User: The target is a Roadblock/LAMTOR2 domain-containing protein from Amycolatopsis.

Target sequence: MNPSPWRSVRIAPARTPGGQATHVVLGLVAMGGGHLVAIRVGDGEPAHLARQGALELLASVRQVIAEQDRLDGRGSDE

Starting antibody Fv, numbered sequentially along each chain: VH: QVQLVQSGAEVKKPGSSVKVSCKASGGSLGSYTTYVSWVRQAPGQGLEWMGGIFPGSGTANYAQKFQGRVTITADESTSTAYMELSSLRSEDTAVYYCARSDFYRFPDVWGQGTTVTVSS VL: DIQMTQSPSSVSTSVGDRVTITCRASQDSEYPVAWYQQKPGKAPKLLIYDTDELQSGVPSRFSGSGSGTDFTLTISTLQPEDFATYYCQQNSPPTITFGGGTKVDIK

Folding the sequences together gives this model.
Amino acid sequence: MNPSPWRSVRIAPARTPGGQATHVVLGLVAMGGGHLVAIRVGDGEPAHLARQGALELLASVRQVIAEQDRLDGRGSDE
Amino acid sequence: QVQLVQSGAEVKKPGSSVKVSCKASGGSLGSYTTYVSWVRQAPGQGLEWMGGIFPGSGTANYAQKFQGRVTITADESTSTAYMELSSLRSEDTAVYYCARSDFYRFPDVWGQGTTVTVSS
Amino acid sequence: DIQMTQSPSSVSTSVGDRVTITCRASQDSEYPVAWYQQKPGKAPKLLIYDTDELQSGVPSRFSGSGSGTDFTLTISTLQPEDFATYYCQQNSPPTITFGGGTKVDIK
Repeated sequence: MNPSPWRSVRIAPARTPGGQATHVVLGLVAMGGGHLVAIRVGDGEPAHLARQGALELLASVRQVIAEQDRLDGRGSDE
Repeated sequence: QVQLVQSGAEVKKPGSSVKVSCKASGGSLGSYTTYVSWVRQAPGQGLEWMGGIFPGSGTANYAQKFQGRVTITADESTSTAYMELSSLRSEDTAVYYCARSDFYRFPDVWGQGTTVTVSS
Repeated sequence: DIQMTQSPSSVSTSVGDRVTITCRASQDSEYPVAWYQQKPGKAPKLLIYDTDELQSGVPSRFSGSGSGTDFTLTISTLQPEDFATYYCQQNSPPTITFGGGTKVDIK
């Protein structure tokens, strides 16, 4: 059984710890009559998130970026 | 809404380099989700992806065939992407297109094309 | 990485015919396919994205389908303006691959 291809694919550039170019892929996969958010690092096995898990990931990334900015001295003194 | 305008036709000698520009008008290349591809088409031949760039991060990707000969860059302040192909040969004679994707890697806005002719 | 084998390379056909164009990926990337139309001297025009979604402004006689390694573009009732060359494209991040093209000519 061949599942439908991903939809709404987006790519963010990334690097491995060794400095080689890689990427993070986000998209939608069909599952159980609906869709799940899919995320994959490079050619790795994807993870599938229901809507709530995806929203929690979004909020967490926002917070991690805020801390990154504080630690690196970007806008942390606001 | 956004248009991509490319630099004019070029005639080059073998062994030289060419740099083609691609300027966005009516919009910008500044979104971190914007991706610009370079695709060429030799006379009578099909479309061939050369590489592309995320202008926001400056991260470029290249087709294996062009690795080492092509350099793709972008200047966010002028909303312009560039493709430079070095060590030109006659088989590099082609129309070179830039194309933009928003959130997807499926280009939906294409430049008019730049004809590059390599002849002795 | 991925190669896209497009068939047929050309087809001679008549207005009103159904035309089916196939792309086969060298491996199942799980990523979607797009289809483009190109007329002589013009840049390609996106017809179908996400395998089966019609781009805005594209007539509904065009449709796409596929999964795994096999993808199709169908023109249900060919019109005079549809004589052109058609290309498939698949992403295999971080690369993009086009098929070799299918020329649709008047019989």

Reply: The structures and binding effects described here may be plausible, but all are predicted, not measured.

User: What does light P32->I do in the first round?

Reply: Predicted affinity is far lower. The proline in CDR-L1 rests against target W6 and V9, whereas the isoleucine variant cannot be placed reliably. The compact ring may fit this spot or hold the loop in shape.

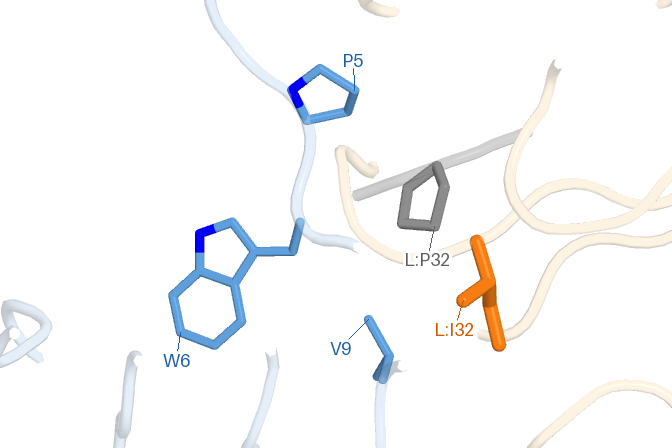
Light P32->I near target P5, W6 and V9, with the old side chain gray, the new one orange and target residues blue. Dashes in these pictures mark polar contacts in a single prediction; the description keeps to bonds found in a majority of the models.

User: What about heavy Y104->R with light D50->H and D52->P?

Reply: Computed binding goes down sharply. Originally, heavy Y104 touches target S8, light D50 hydrogen-bonds to that residue's backbone, and light D52 forms a salt bridge with target R7. The variant has no dependable pose. Removing acids beside an arginine could hurt, but no single mutation can be blamed.

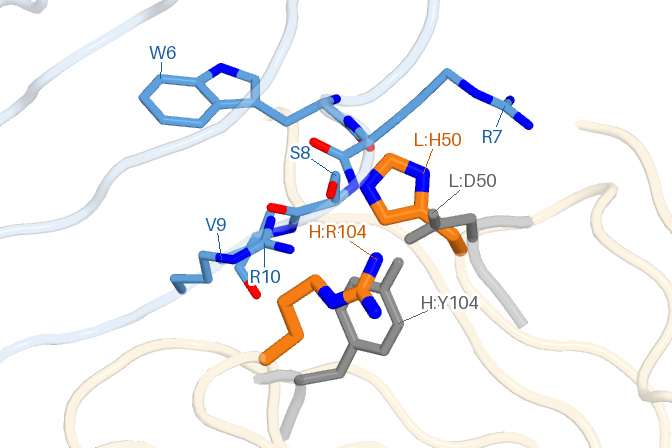
Heavy Y104->R and light D50->H, overlaid on the earlier pose beside target W6 through R10.

User: And light P93->A?

Reply: It is a poorer predicted binder, so the start remains the running best. This CDR-L3 proline contacts target I11, H23 and V25, and its backbone hydrogen-bonds to H23. Alanine keeps only the I11 contact, suggesting that it covers too little of these strands.

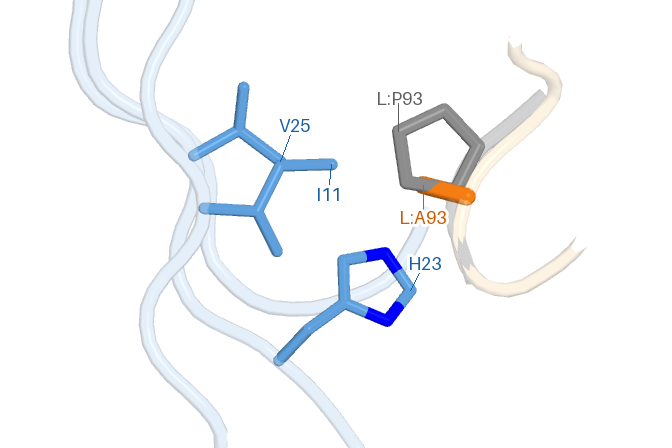
Light P93->A with target I11, H23 and V25.

User: How does light S92->K fare?

Reply: Predicted affinity is higher, and the mutation joins the running best. The CDR-L3 serine has no lasting target contact, while lysine just reaches target D43. Opposite charges may help, though so faint a contact hardly explains the gain.

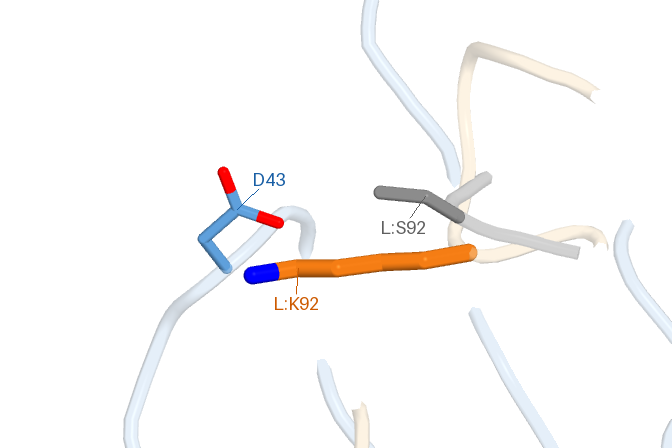
Light S92->K with target D43.

User: What happens with light Y31->K?

Reply: Computed binding goes down steeply. The CDR-L1 tyrosine lies against target W6, V9 and V25 and hydrogen-bonds to R40. Lysine yields no trustworthy pose, plausibly because it removes a ring from a hydrophobic patch and brings positive charge near an arginine.

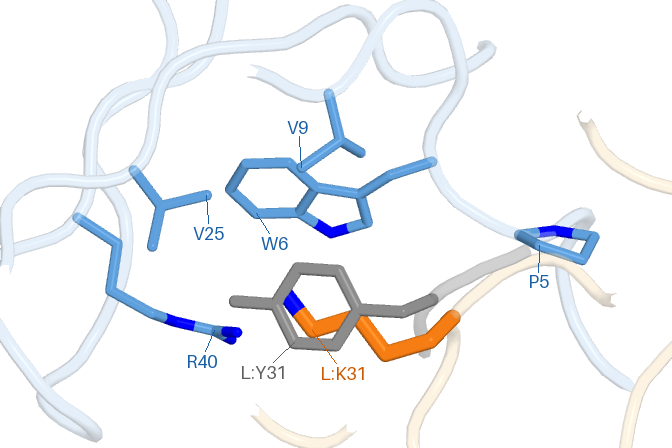
Light Y31->K, overlaid on the earlier pose near target W6, V9, V25 and R40.

User: And next door, light P32->K?

Reply: This is a far poorer predicted binder. Proline's fit against target W6 and V9 again gives way to an uncertain pose. Since both a hydrophobic and a charged replacement do badly, proline's shape or rigidity probably matters.

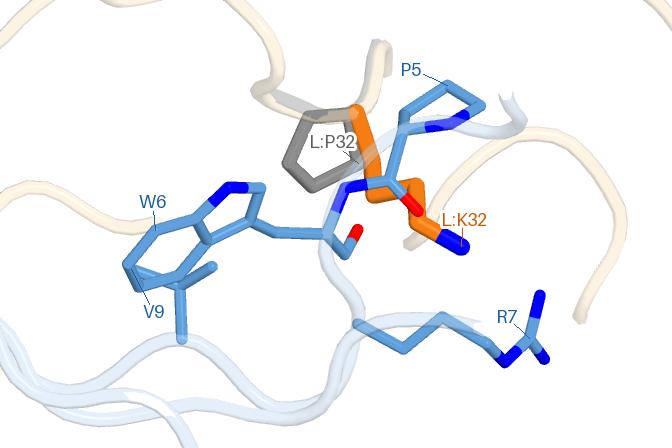
Light P32->K, overlaid on the earlier pose near target P5, W6, R7 and V9.

User: What does heavy N61->Y do?

Reply: Computed binding goes up, making this the running best. Asparagine at this CDR-H2 position makes no stable contact. Tyrosine reaches target I11 and H23 and hydrogen-bonds to the backbone of T22. That added reach apparently outweighs the loss of light P93's packing against target H23.

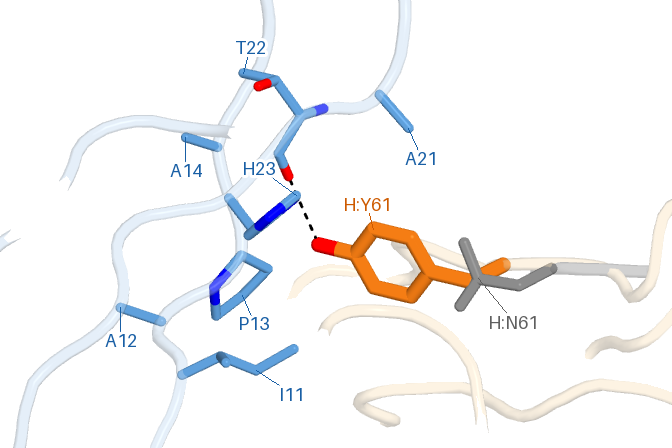
Heavy N61->Y with target residues including I11, T22 and H23.

User: How about heavy F103->S?

Reply: Predicted affinity is about the same, and the running best stands. In CDR-H3, serine touches target R10 as phenylalanine does, so the ring seems dispensable. A backbone hydrogen bond to target I11 and heavy Y61's contact with target H23 disappear without evident cost.

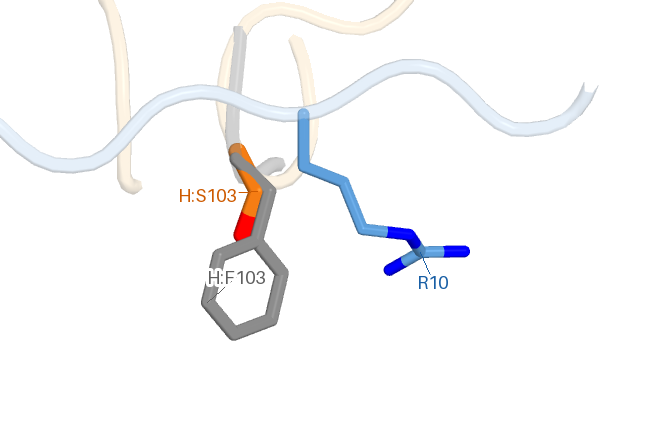
Heavy F103->S with target R10.

User: And light E30->G?

Reply: Computed binding holds roughly level, so glutamate stays. Glycine loses the salt bridge to target R40 but preserves the backbone hydrogen bond with target W6. Meanwhile, light D28 picks up target P3 and light Y31 leaves target V25. The salt bridge appears nonessential.

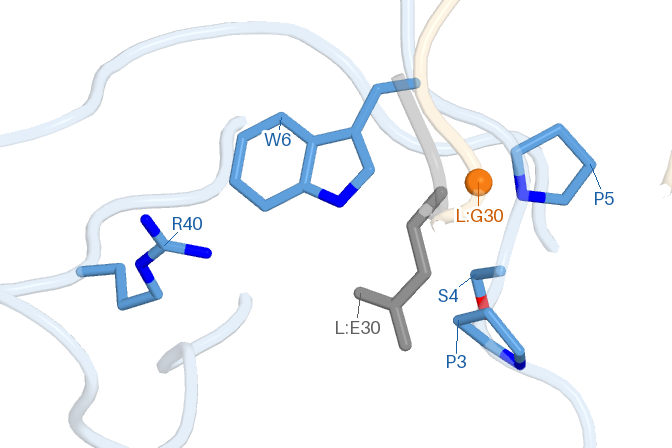
Light E30->G with target P3 through W6 and R40.

User: What comes of heavy F54->I with light Y31->K and P93->L?

Reply: Predicted affinity is much lower. In the running best, heavy F54 covers target I11 and P13, light Y31 covers target W6, V9 and V25, and light P93 meets target I11 and V25. No reliable pose emerges for the variant. Light Y31->K is very damaging alone, so this round says little about the other two.

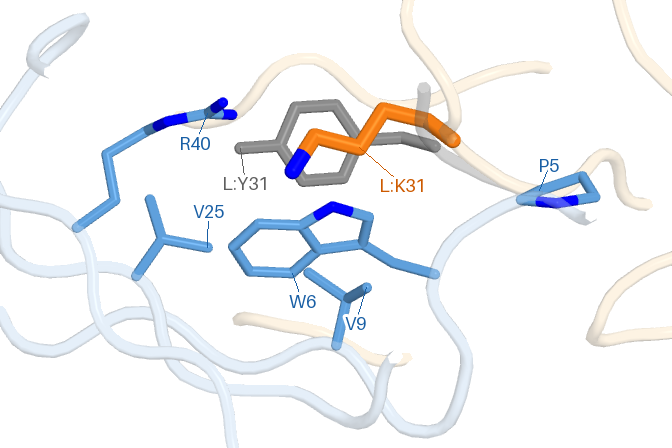
Light Y31->K, superimposed on the earlier pose by target W6, V9, V25 and R40.

User: What about heavy F103->V?

Reply: It is about as good a predicted binder and is not kept. Valine gives up the contact with target R10 and the backbone bond to I11. Heavy Y61 loses target H23 and heavy Y104 loses target I11, but heavy R105 no longer sits close to the like charge of target R10, which may compensate.

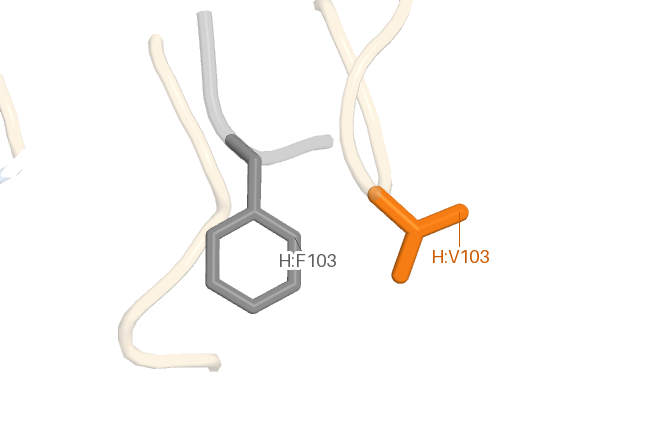
Heavy F103->V, with the old binder overlaid on the new pose and no target residue near enough to draw.

User: And heavy Y61->F with light P32->I and P94->R?

Reply: Computed binding goes down a long way. Heavy F61 only grazes target T22, losing tyrosine's hydrogen bond and packing. Light I32 meets target P5 instead of V9. Light R94 retains target H23 and adds a hydrogen bond to the backbone of A21, while light P93 regains H23. Light P32->I is a likely contributor, given its effect alone.

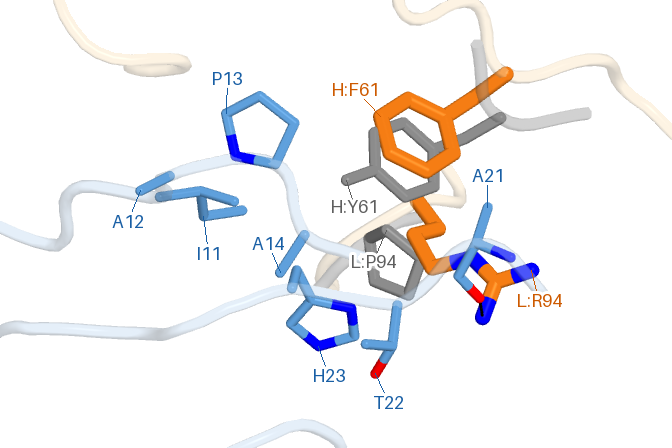
Heavy Y61->F and light P94->R with target residues including I11, A21, T22 and H23.

User: How does light E53->Y do?

Reply: Predicted affinity is essentially unchanged, and the running best keeps glutamate. Its salt bridge from CDR-L2 to target R7 becomes a glancing contact, and heavy Y61 loses target H23. Light D50 gains a backbone hydrogen bond with target R7, perhaps offsetting this.

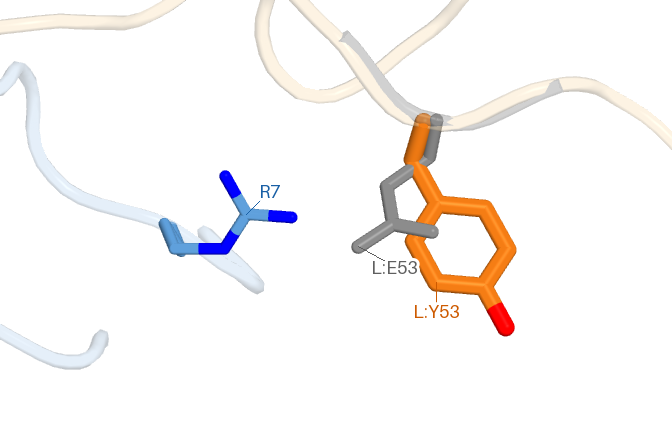
Light E53->Y with target R7.

User: What about heavy F103->S with light Y31->W and N91->Q?

Reply: This is a better predicted binder, and all three enter the running best. Light W31 keeps target W6, V9 and V25, and lies against R40 in place of tyrosine's hydrogen bond. Light Q91 brushes target V9, where asparagine has no steady contact. Heavy S103 retains target R10 and the backbone bond to I11.

Elsewhere, heavy Y104 gains target V9, heavy R105 packs against target R10, and light E30 loses its salt bridge. Tryptophan's broader ring may suit the hydrophobic patch, but no variant isolates its effect.

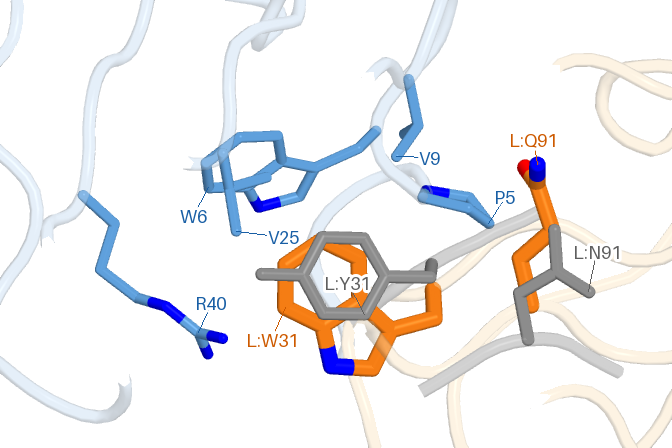
Light Y31->W and N91->Q with target P5, W6, V9, V25 and R40.

User: And heavy F54->W and Y104->N with light D52->Y?

Reply: Predicted affinity is far lower. Heavy W54 still covers target I11 and P13, but heavy N104 loses tyrosine's hold on target V9, R10 and I11. Light Y52 trades the salt bridge with target R7 for contact with P5. Heavy Y61 and R105 also lose target I11 and S8, respectively. The missing ring and acid are plausible causes, though their effects cannot be separated.

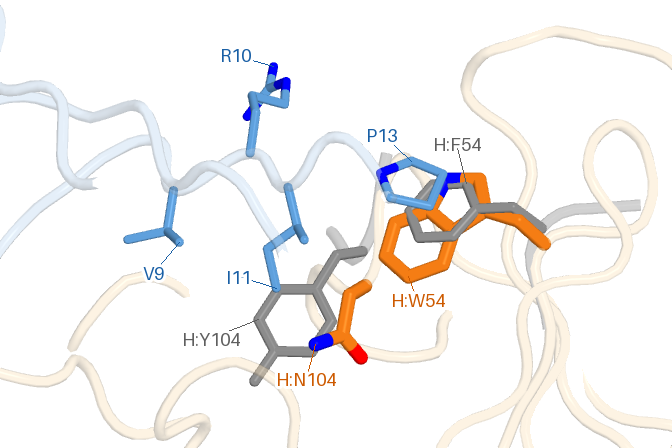
Heavy Y104->N and F54->W with target V9, R10, I11 and P13.

User: What do heavy Y61->N and R105->Q with light W31->Y do?

Reply: Computed binding goes down, leaving the running best in place. Heavy N61 loses target I11, T22 and H23. Heavy Q105 touches target I11 instead of S8 and R10, and light Y31 returns to hydrogen-bonding with target R40. Heavy Y32, T33 and S57 gain contacts around target A12 and P13, while heavy T59 and Y104 lose target P13 and I11, respectively. Undoing the favorable heavy Y61 probably contributes, and any relief of charge repulsion is not enough.

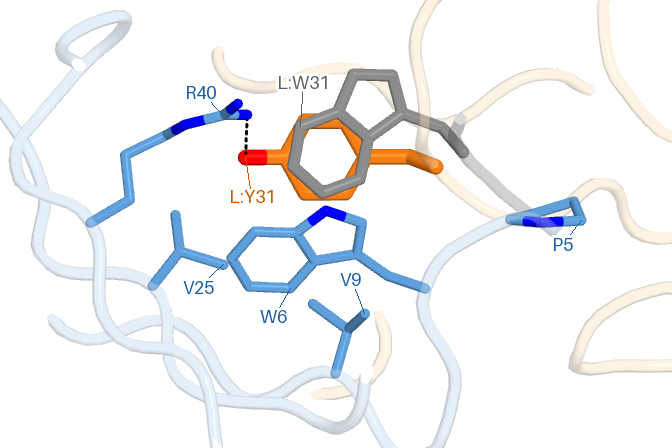
Light W31->Y with target P5, W6, V9, V25 and R40.

User: Which design is best overall?

Reply: The one carrying heavy N61->Y and F103->S with light Y31->W, N91->Q and S92->K. It is a far better predicted binder than the start, with a confidently modelled interface.

Its sequence: VH: QVQLVQSGAEVKKPGSSVKVSCKASGGSLGSYTTYVSWVRQAPGQGLEWMGGIFPGSGTAYYAQKFQGRVTITADESTSTAYMELSSLRSEDTAVYYCARSDSYRFPDVWGQGTTVTVSS VL: DIQMTQSPSSVSTSVGDRVTITCRASQDSEWPVAWYQQKPGKAPKLLIYDTDELQSGVPSRFSGSGSGTDFTLTISTLQPEDFATYYCQQQKPPTITFGGGTKVDIK

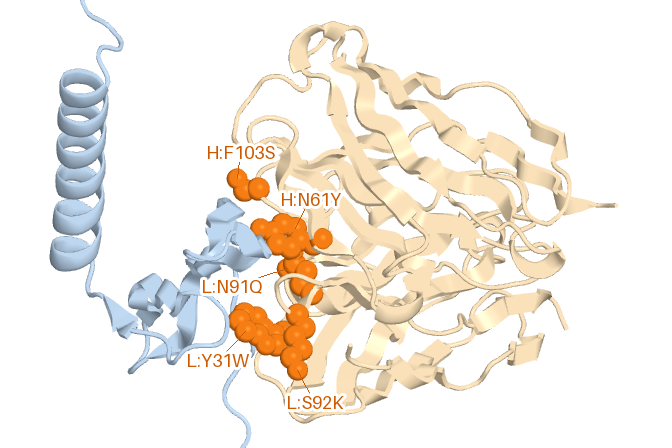
The whole final complex, with the target pale blue, the binder pale orange and side chains that differ from the start as orange spheres.

User: What does this target want from a binder?

Reply: The predictions favor rings against its hydrophobic surfaces. These are an aromatic at light 31 over target W6, V9 and V25, prolines at light 32 and 93, and tyrosine at heavy 61, reaching target I11, H23 and the T22 backbone. Lysine at light 92, near target D43, is also favored.

The best design also keeps heavy F54 on target I11 and P13, heavy Y104 along target V9 to I11, and light D50 and D52 beside target R7, although these are changed only in combinations. Heavy 103 and light 30 and 53 tolerate the replacements tried, so not every ring or salt bridge matters.

The predictions argue against lysine at light 31, against replacing light P32 or P93, and against removing the heavy Y104 ring together with the light D52 acid.